Designing a helical minibinder against a bacterial sulfurtransferase

The target is a sulfurtransferase from Pseudomonadota, possibly a single domain of a larger protein.

Target sequence: MERYMTRQFNIDGKVIETNEQGFLCNLDDWSEAFAEALAKEEGIKLFVDHWELIGYFREYYEEHQKCPTMHTMVVTLGKGKGDQFHDQKAYEQHIYSLFHTDPVHELCKLAGLPMPPPDT

The binding site is mostly helical and rich in glutamate, including Glu32, Glu52, Glu59 and Glu63. Among these charges lie the nonpolar and aromatic surfaces of Val48, Trp51, Tyr56, Tyr60 and Leu77, along with Thr76 and Lys79. The binder is a 92-residue miniprotein that meets the site with its first two helices.

Starting binder: NGADDEERRRRRARQLAMLRGVLLMAMAFAEEDDPEVDAIIDRALQRAIKRIEALIAEGGDDQEEAEDLLERLERLLEFVQRQMRRHRRRRQ

A model of the two together, with the target as the first chain:
């Protein structure tokens, strides 16, 4: 007997469900507390730079109905970070340092968005 | 009381950071000077302004930072709206 496996998070007394990877079953269940809980399970502490990226992803999705690619993120946000990072490659390396794995995949989960398609 | 104030400060900091992310997005895309992109940014900035106005109305230790971010969002919205008016004139 096969059973669909979901994960459950208790957020302020409410049970929130995700798939096994951490993507929300219902996108309307997203909250900042959910993002913190998911990050904690993944061993990531969310600082200002993470929250800026989460805000970018949620707004981008609101307008485009898809998550940004890594390239789009680096190019668009890197322009505003020009005096902090010497070039786009340096900013890209910074983004990779914020997460244990693929930043776009992790940001879509943390921002409560659908899983991005594989590769670009 | 002290714990509640700390929790409020952390929440406000998170929300301000997310709004800074929206500002950075809008700044980058506004440079494309593209009518479809400008419409996207106009909506994004209007939503961000409403959210930052709610933070300002609530008040907090970061009020000066919040008001500065609002000013930056408003200046960029004004810039984008001028671009949009220019595009409409080209279409007649």
């Amino acid at each position: 007997m096969e059973r669909y496996m979901t994960r459950q998070f208790n957020i302020d007394g409410k049970v929130i469900e995700t798939n096994e990877q951490g993507f929300l079953c219902n996108l309307d269940d997203w909250s900042e507390a959910f993002a913190e809980a998911l990050a904690k399970e993944e061993g990531i502490k969310l600082f200002v730079d993470h929250w800026e990226l989460i805000g970018y992803f949620r707004e981008y999705y609101e307008e485009h109905q898809k998550c940004p690619t890594m390239h789009t993120m680096v190019v668009t946000l890197g322009k505003g970070k020009g005096d902090q990072f010497h070039d786009q490659k340096a900013y890209e390396q910074h983004i990779y340092s914020l997460f244990h794995t693929d930043p776009v995949h992790e940001l879509c989960k943390l921002a409560g968005l659908p899983m991005p398609p594989p590769d670009t | 009381n002290g714990a509640d104030d700390e929790e409020r400060r952390r929440r406000r900091a998170r929300q301000l950071a997310m709004l800074r992310g929206v500002l950075l997005m809008a700044m980058a895309f506004a440079e494309e000077d593209d009518p479809e992109v400008d419409a996207i940014i106009d909506r994004a900035l209007q939503r961000a302004i409403k959210r930052i106005e709610a933070l300002i109305a609530e008040g907090g230790d970061d009020q000066e930072e919040a008001e500065d971010l609002l000013e930056r969002l408003e200046r960029l919205l004004e810039f984008v709206q001028r671009q949009m008016r220019r595009h409409r004139r080209r279409r007649q």

All structures and outcomes here are computed predictions, and none is a laboratory measurement. Each trial mutates the working design, the best so far, and is compared with it. That is initially the starting binder.

What happens when glutamate 32, in the binder's first helix, is mutated to leucine? The variant scores level with the working design and is not kept. Neither side chain makes a steady contact with the target, so trading a charge for a nonpolar group probably changes little that the target encounters.

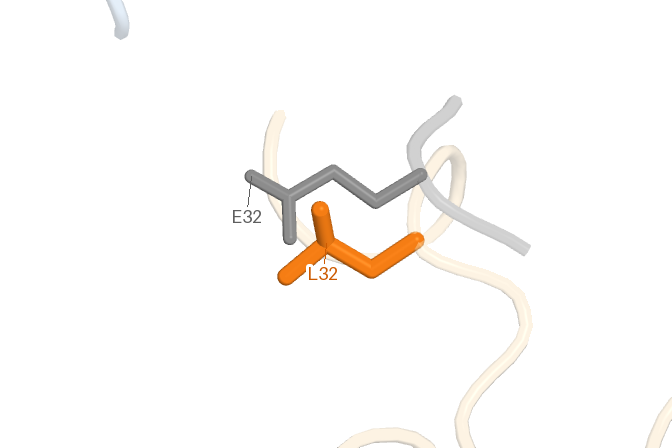
Binder glutamate 32 to leucine, with the old side chain in gray and the new in orange; target residues are blue in these close-ups, but none is near enough to appear here. Only one of the repeated predictions is pictured each time, with dashes for its possible hydrogen bonds; a bond that most other predictions lack is treated as absent in the text.

How does alanine 39 to glutamate, in the second helix, fare? It scores about the same, and the working design stays. An added negative charge could be a liability near so acidic a site, but Glu39, like the alanine it replaces, has no lasting contact with the target.

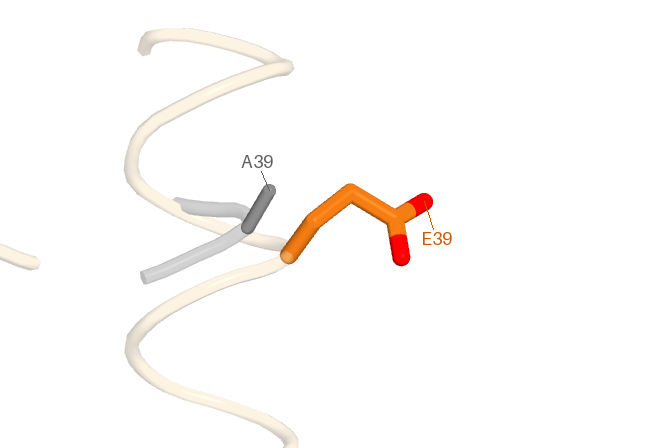
Binder alanine 39 to glutamate, with no target residue close enough to draw.

What does leucine 24 to asparagine do in the first helix? The result is essentially a tie, and the leucine stays. Leu24 rests against the target's Leu77 and Gly80, whereas the polar asparagine only grazes Glu52, Leu77 and Lys81. Binder Ala17 also loses touch with the target's Val48. Since this looser fit has no clear cost, the leucine's nonpolar contact appears to be dispensable.

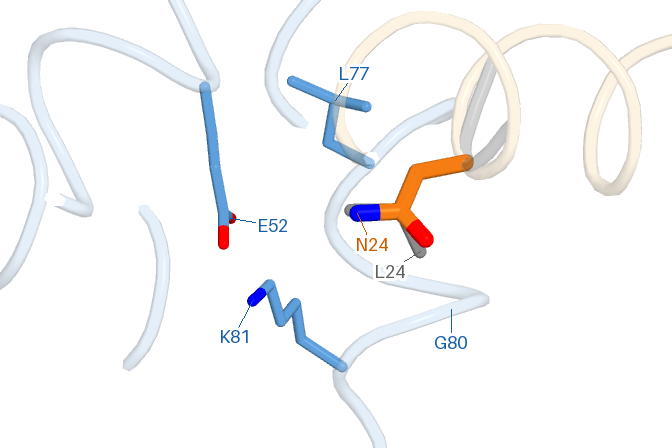
Binder leucine 24 to asparagine, with target Glu52, Leu77, Gly80 and Lys81.

What follows from pairing arginine 14 to leucine with methionine 25 to phenylalanine, both in the first helix? The pair scores below the working design and is dropped. Arg14 forms a salt bridge with the target's Glu32 and lies against Trp51; leucine touches both but cannot pair charges. Met25 nestles among the target's Tyr56, Glu59 and Tyr60, and phenylalanine extends that contact to Glu63 and His64.

Elsewhere, binder Gln15 loses its hydrogen bond to target Glu32, while binder Arg10 and Met18 reach target Glu36 and Trp30, respectively. A rigid ring may fit less comfortably than flexible methionine despite touching more of the target, though either mutation could be responsible.

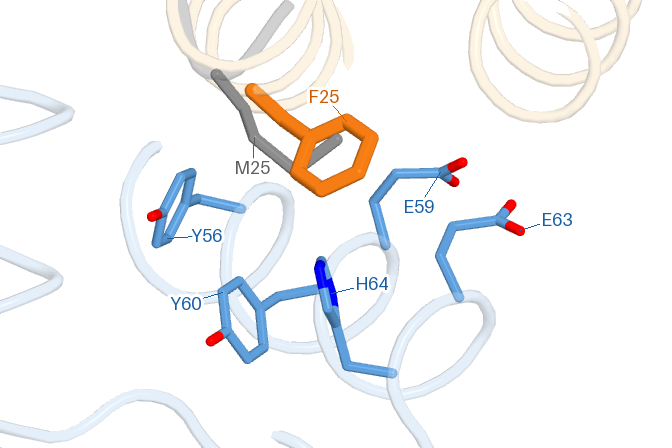
Binder methionine 25 to phenylalanine, with target Tyr56, Glu59, Tyr60, Glu63 and His64.

How does the first helix respond to alanine 17 to isoleucine? This variant scores below the working design, so alanine is retained. Its methyl group sits against the target's Val48 and Trp51. Isoleucine keeps those neighbors and adds Glu52. A larger nonpolar group often helps beside such residues, but here the likely reading is that the helix already lies close to the target and has little room for a branched side chain.

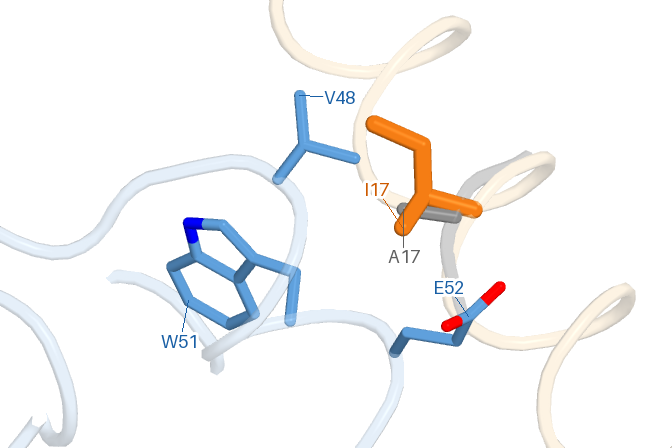
Binder alanine 17 to isoleucine, with target Val48, Trp51 and Glu52.

What about alanine 28 to valine together with glutamate 31 to lysine, farther along that helix? The combination scores below the working design and is set aside. Ala28 touches the target's Thr76, and valine reaches Lys79 as well, while binder Leu24 picks up target Lys81. Glu31 had a salt bridge with Lys79, but the lysine replacing it carries the same charge as that partner and makes no steady contact. The lost charge pair is a plausible cause, although crowding by valine cannot be excluded.

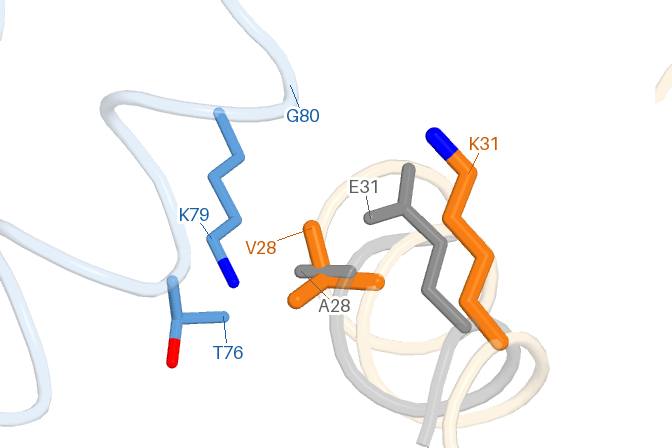
Binder alanine 28 to valine and glutamate 31 to lysine, with target Thr76, Lys79 and Gly80.

Where does the design land with alanine 28 to glutamine in the first helix and arginine 47 to isoleucine in the second? It scores far below the working design and is discarded. The prediction cannot place this binder reliably, so only the old contacts offer clues. Arg47 formed salt bridges with the target's Glu59 and Glu63, which a short, uncharged isoleucine cannot replace. Glutamine also brings a long polar group to where alanine met target Thr76. Either change, or both, could unseat the binder.

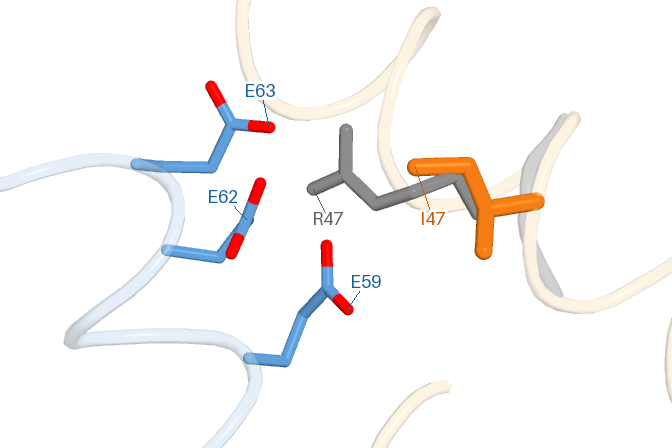
Binder arginine 47 to isoleucine, laid onto the earlier design's pose, with target Glu59, Glu62 and Glu63.

What is the effect of arginine 51 to lysine in the binder's second helix? It scores on a par with the working design, which stands. Neither residue holds a steady contact in these structures, and the swap preserves a long, positive side chain in the vicinity of the target's Glu59.

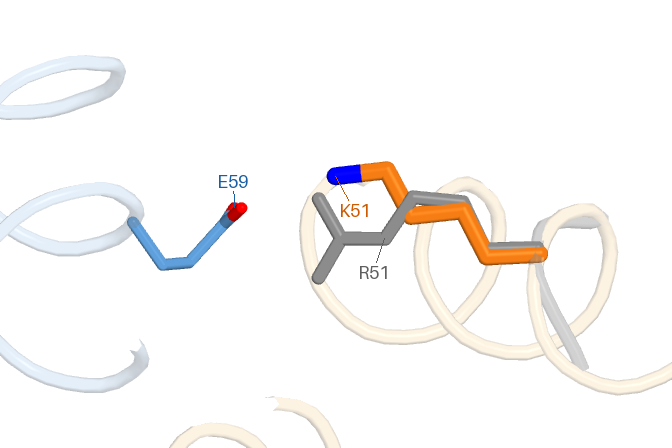
Binder arginine 51 to lysine, with target Glu59.

How do alanine 28 to methionine and arginine 43 to methionine, one in each helix, perform together? They score below the working design and are not carried forward. Met28 spreads beyond the target's Thr76 to Val75 and Lys79, and binder Arg14 settles more closely against target Glu32. Met43, however, makes no steady contact where arginine had a salt bridge with target Glu63. Every replacement of Ala28 so far has come with the loss of a salt bridge, so the effects of bulk and charge cannot be separated.

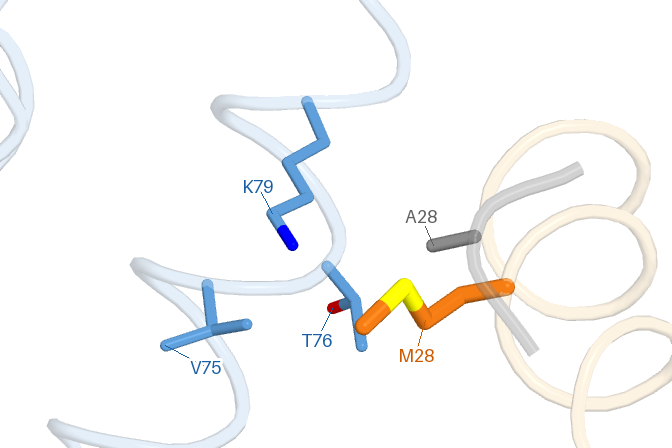
Binder alanine 28 to methionine, with target Val75, Thr76 and Lys79.

What comes of alanine 17 to glutamine combined with arginine 43 to leucine? This variant scores far below the working design and is rejected. No dependable binding arrangement emerges. Glutamine puts a larger, polar side chain where alanine met the target's Val48 and Trp51, and leucine removes the charge that paired with Glu63. The result fits the idea that position 17 is cramped, as isoleucine suggested, but the two mutations may share the blame.

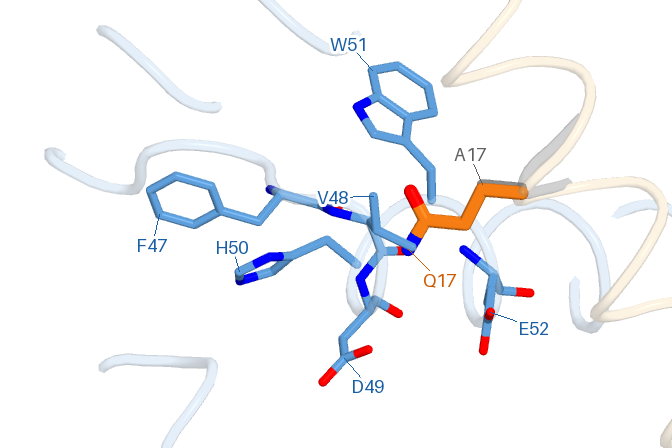
Binder alanine 17 to glutamine, laid onto the earlier design's pose, with target Phe47, Val48, Asp49, His50, Trp51 and Glu52.

How does isoleucine 56 to valine, in the second helix, compare? It scores above the working design and takes its place. Neither side chain has a steady contact with the target, though binder Met25 now also touches target Thr76. Removing a methylene group may let the binder's helices settle differently, but the contacts alone do not explain the gain.

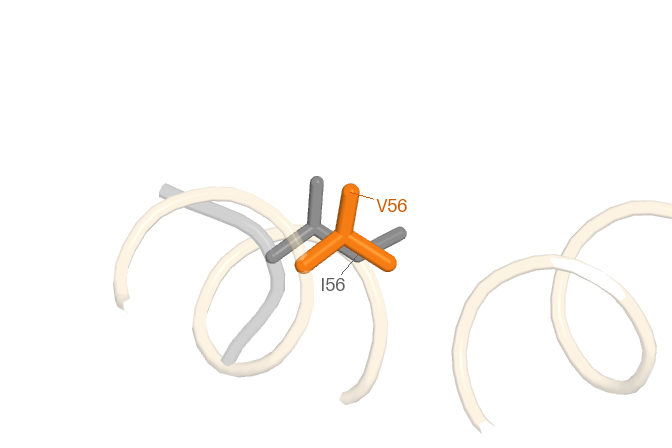
Binder isoleucine 56 to valine, with no target residue close enough to draw.

With Val56 in place, what do leucine 19 to isoleucine in the first helix and isoleucine 41 to alanine in the second do? Together they score above the working design, and both are carried forward. Neither position engages the target before or after. Binder Phe29, which began against the target's Tyr60 and Thr76, now meets His64, and Met25 gives up its contact with Thr76. Altered packing within the binder may be adjusting how it presents its surface, but neither mutation can be credited individually.

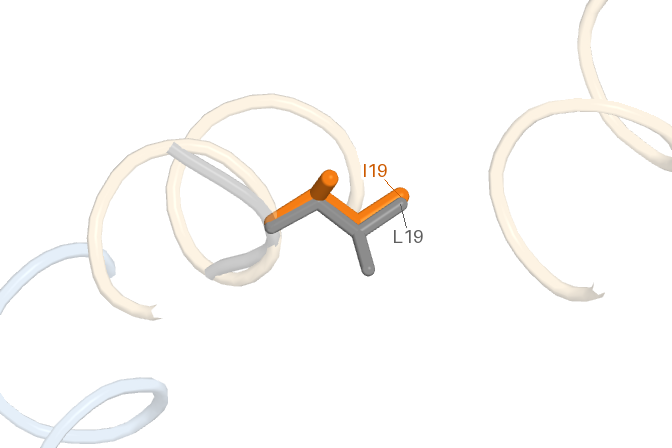
Binder leucine 19 to isoleucine, with no target residue close enough to draw.

What happens when phenylalanine 29, in the first helix, becomes serine? The variant scores about even with the working design, and phenylalanine stays. The small, polar serine loses the ring's contact with the target's His64 and finds no substitute. That contact therefore seems to contribute little to predicted binding.

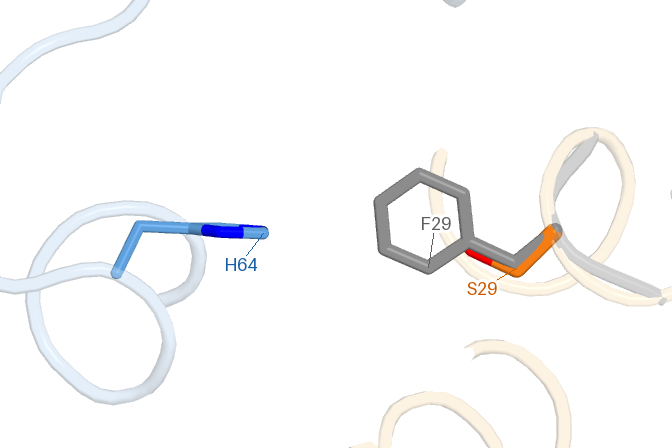
Binder phenylalanine 29 to serine, with target His64.

How does arginine 14 to methionine fare on its own? It scores level with the working design and is not adopted. Methionine still lies against the target's Trp51 but cannot form the salt bridge with Glu32, and binder Gln15 loses its hold on that glutamate too. Meanwhile, binder Arg10 pairs with target Glu36, perhaps compensating. The charge at position 14 appears replaceable, which hints that phenylalanine was the costlier change in the earlier leucine and phenylalanine pair, although leucine was never tried alone.

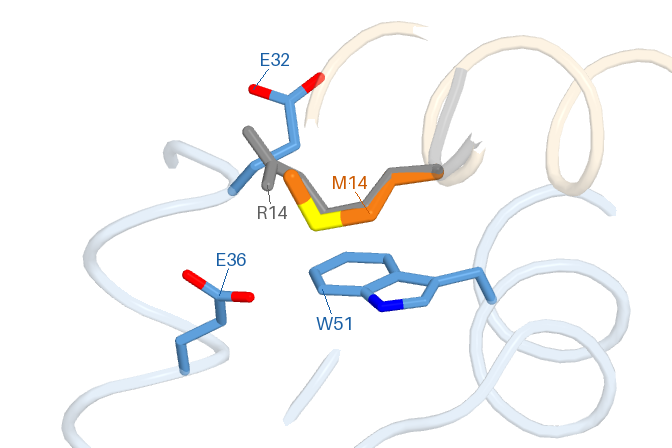
Binder arginine 14 to methionine, with target Glu32, Glu36 and Trp51.

What results from arginine 14 to tryptophan alongside methionine 25 to histidine? The pair scores below the working design and is left behind. Trp14 touches the target's Glu32, Glu36 and Trp51 without a salt bridge. His25 keeps target Tyr56 and gains Thr76, but leaves Glu59 and Tyr60.

Other contacts shift as well. Binder Ala17 parts from target Val48, and Leu24 from Glu52 and Leu77. Binder Met18, Arg20 and Glu32 gain contacts with target Trp30, Glu52 and Lys79, respectively, the last a salt bridge. A polar ring may be a poor substitute for methionine between the tyrosines, though the bulky tryptophan could also disturb the fit.

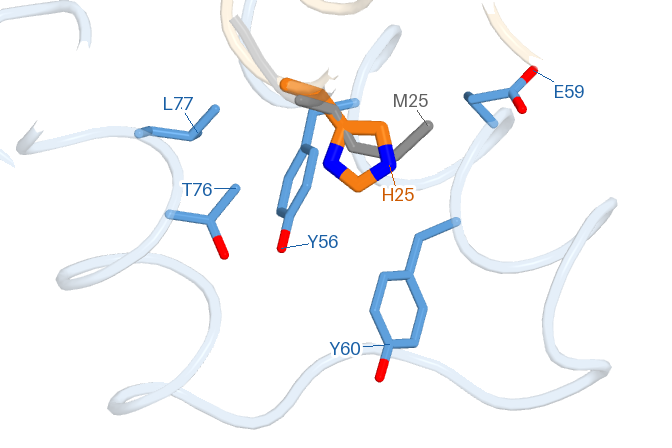
Binder methionine 25 to histidine, with target Tyr56, Glu59, Tyr60, Thr76 and Leu77.

What about methionine 25 to alanine with isoleucine 40 to glutamate, in the second helix? This combination scores below the working design, which is retained. Alanine still touches the target's Tyr56 and Glu59 but falls short of Tyr60. Glu40 lies against target Glu63, as isoleucine did, but now brings a negative charge close to Glu59, Glu62 and Glu63.

Binder Arg43 loses its salt bridge to target Glu63, and Gln15 lets go of target Glu32. New contacts from binder Ala17 and Arg20 to target Glu52, and from Phe29 to Glu63, evidently do not make up the difference. Charge repulsion and reduced nonpolar contact are both plausible causes.

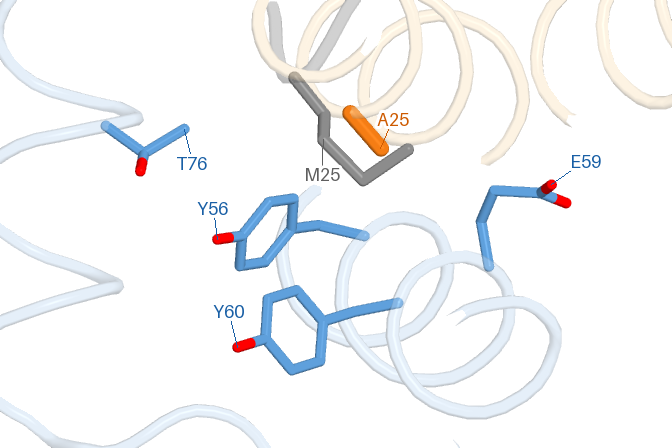
Binder methionine 25 to alanine, with target Tyr56, Glu59, Tyr60 and Thr76.

The best design overall carries isoleucine 56 to valine, leucine 19 to isoleucine and isoleucine 41 to alanine. It scores far above the starting binder, and its interface is predicted with confidence. None of the mutated residues holds a steady contact with the target, while binder Arg51 now forms a salt bridge with target Glu59.

Final binder: NGADDEERRRRRARQLAMIRGVLLMAMAFAEEDDPEVDAIADRALQRAIKRIEALVAEGGDDQEEAEDLLERLERLLEFVQRQMRRHRRRRQ

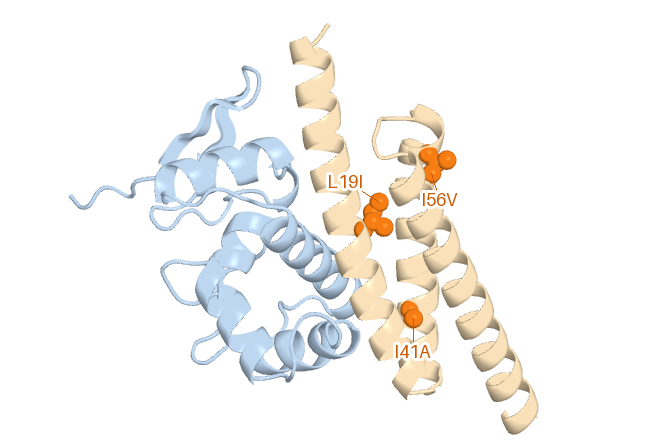
The final complex, with the target in pale blue, the binder in pale orange and the side chains that differ from the start as orange spheres.

Against this target, the predictions favor a closely fitting first helix supported by complementary charges. The clearest preference is for a small side chain at binder position 17, facing the target's Val48 and Trp51. Flexible, nonpolar Met25 appears to suit the space by target Tyr56 and Tyr60, and Ala28 the surface at Thr76, though both were only changed alongside other residues. Binder Met18, Val22 and Ala44 also line the interface but remain untested.

On similar paired evidence, the predictions favor arginines at binder positions 43 and 47 facing the target's Glu59 and Glu63, and glutamate at position 31 facing Lys79. Binder positions 14, 24 and 29 each tolerate a change of chemistry. The changes to avoid are added bulk at position 17 and, less certainly, rings or truncation at 25, larger residues at 28, a negative charge at 40 and the loss of those salt bridges. Touching more of the target does not by itself improve predicted binding, and the gains here come from modest changes to nonpolar residues away from the contact surface.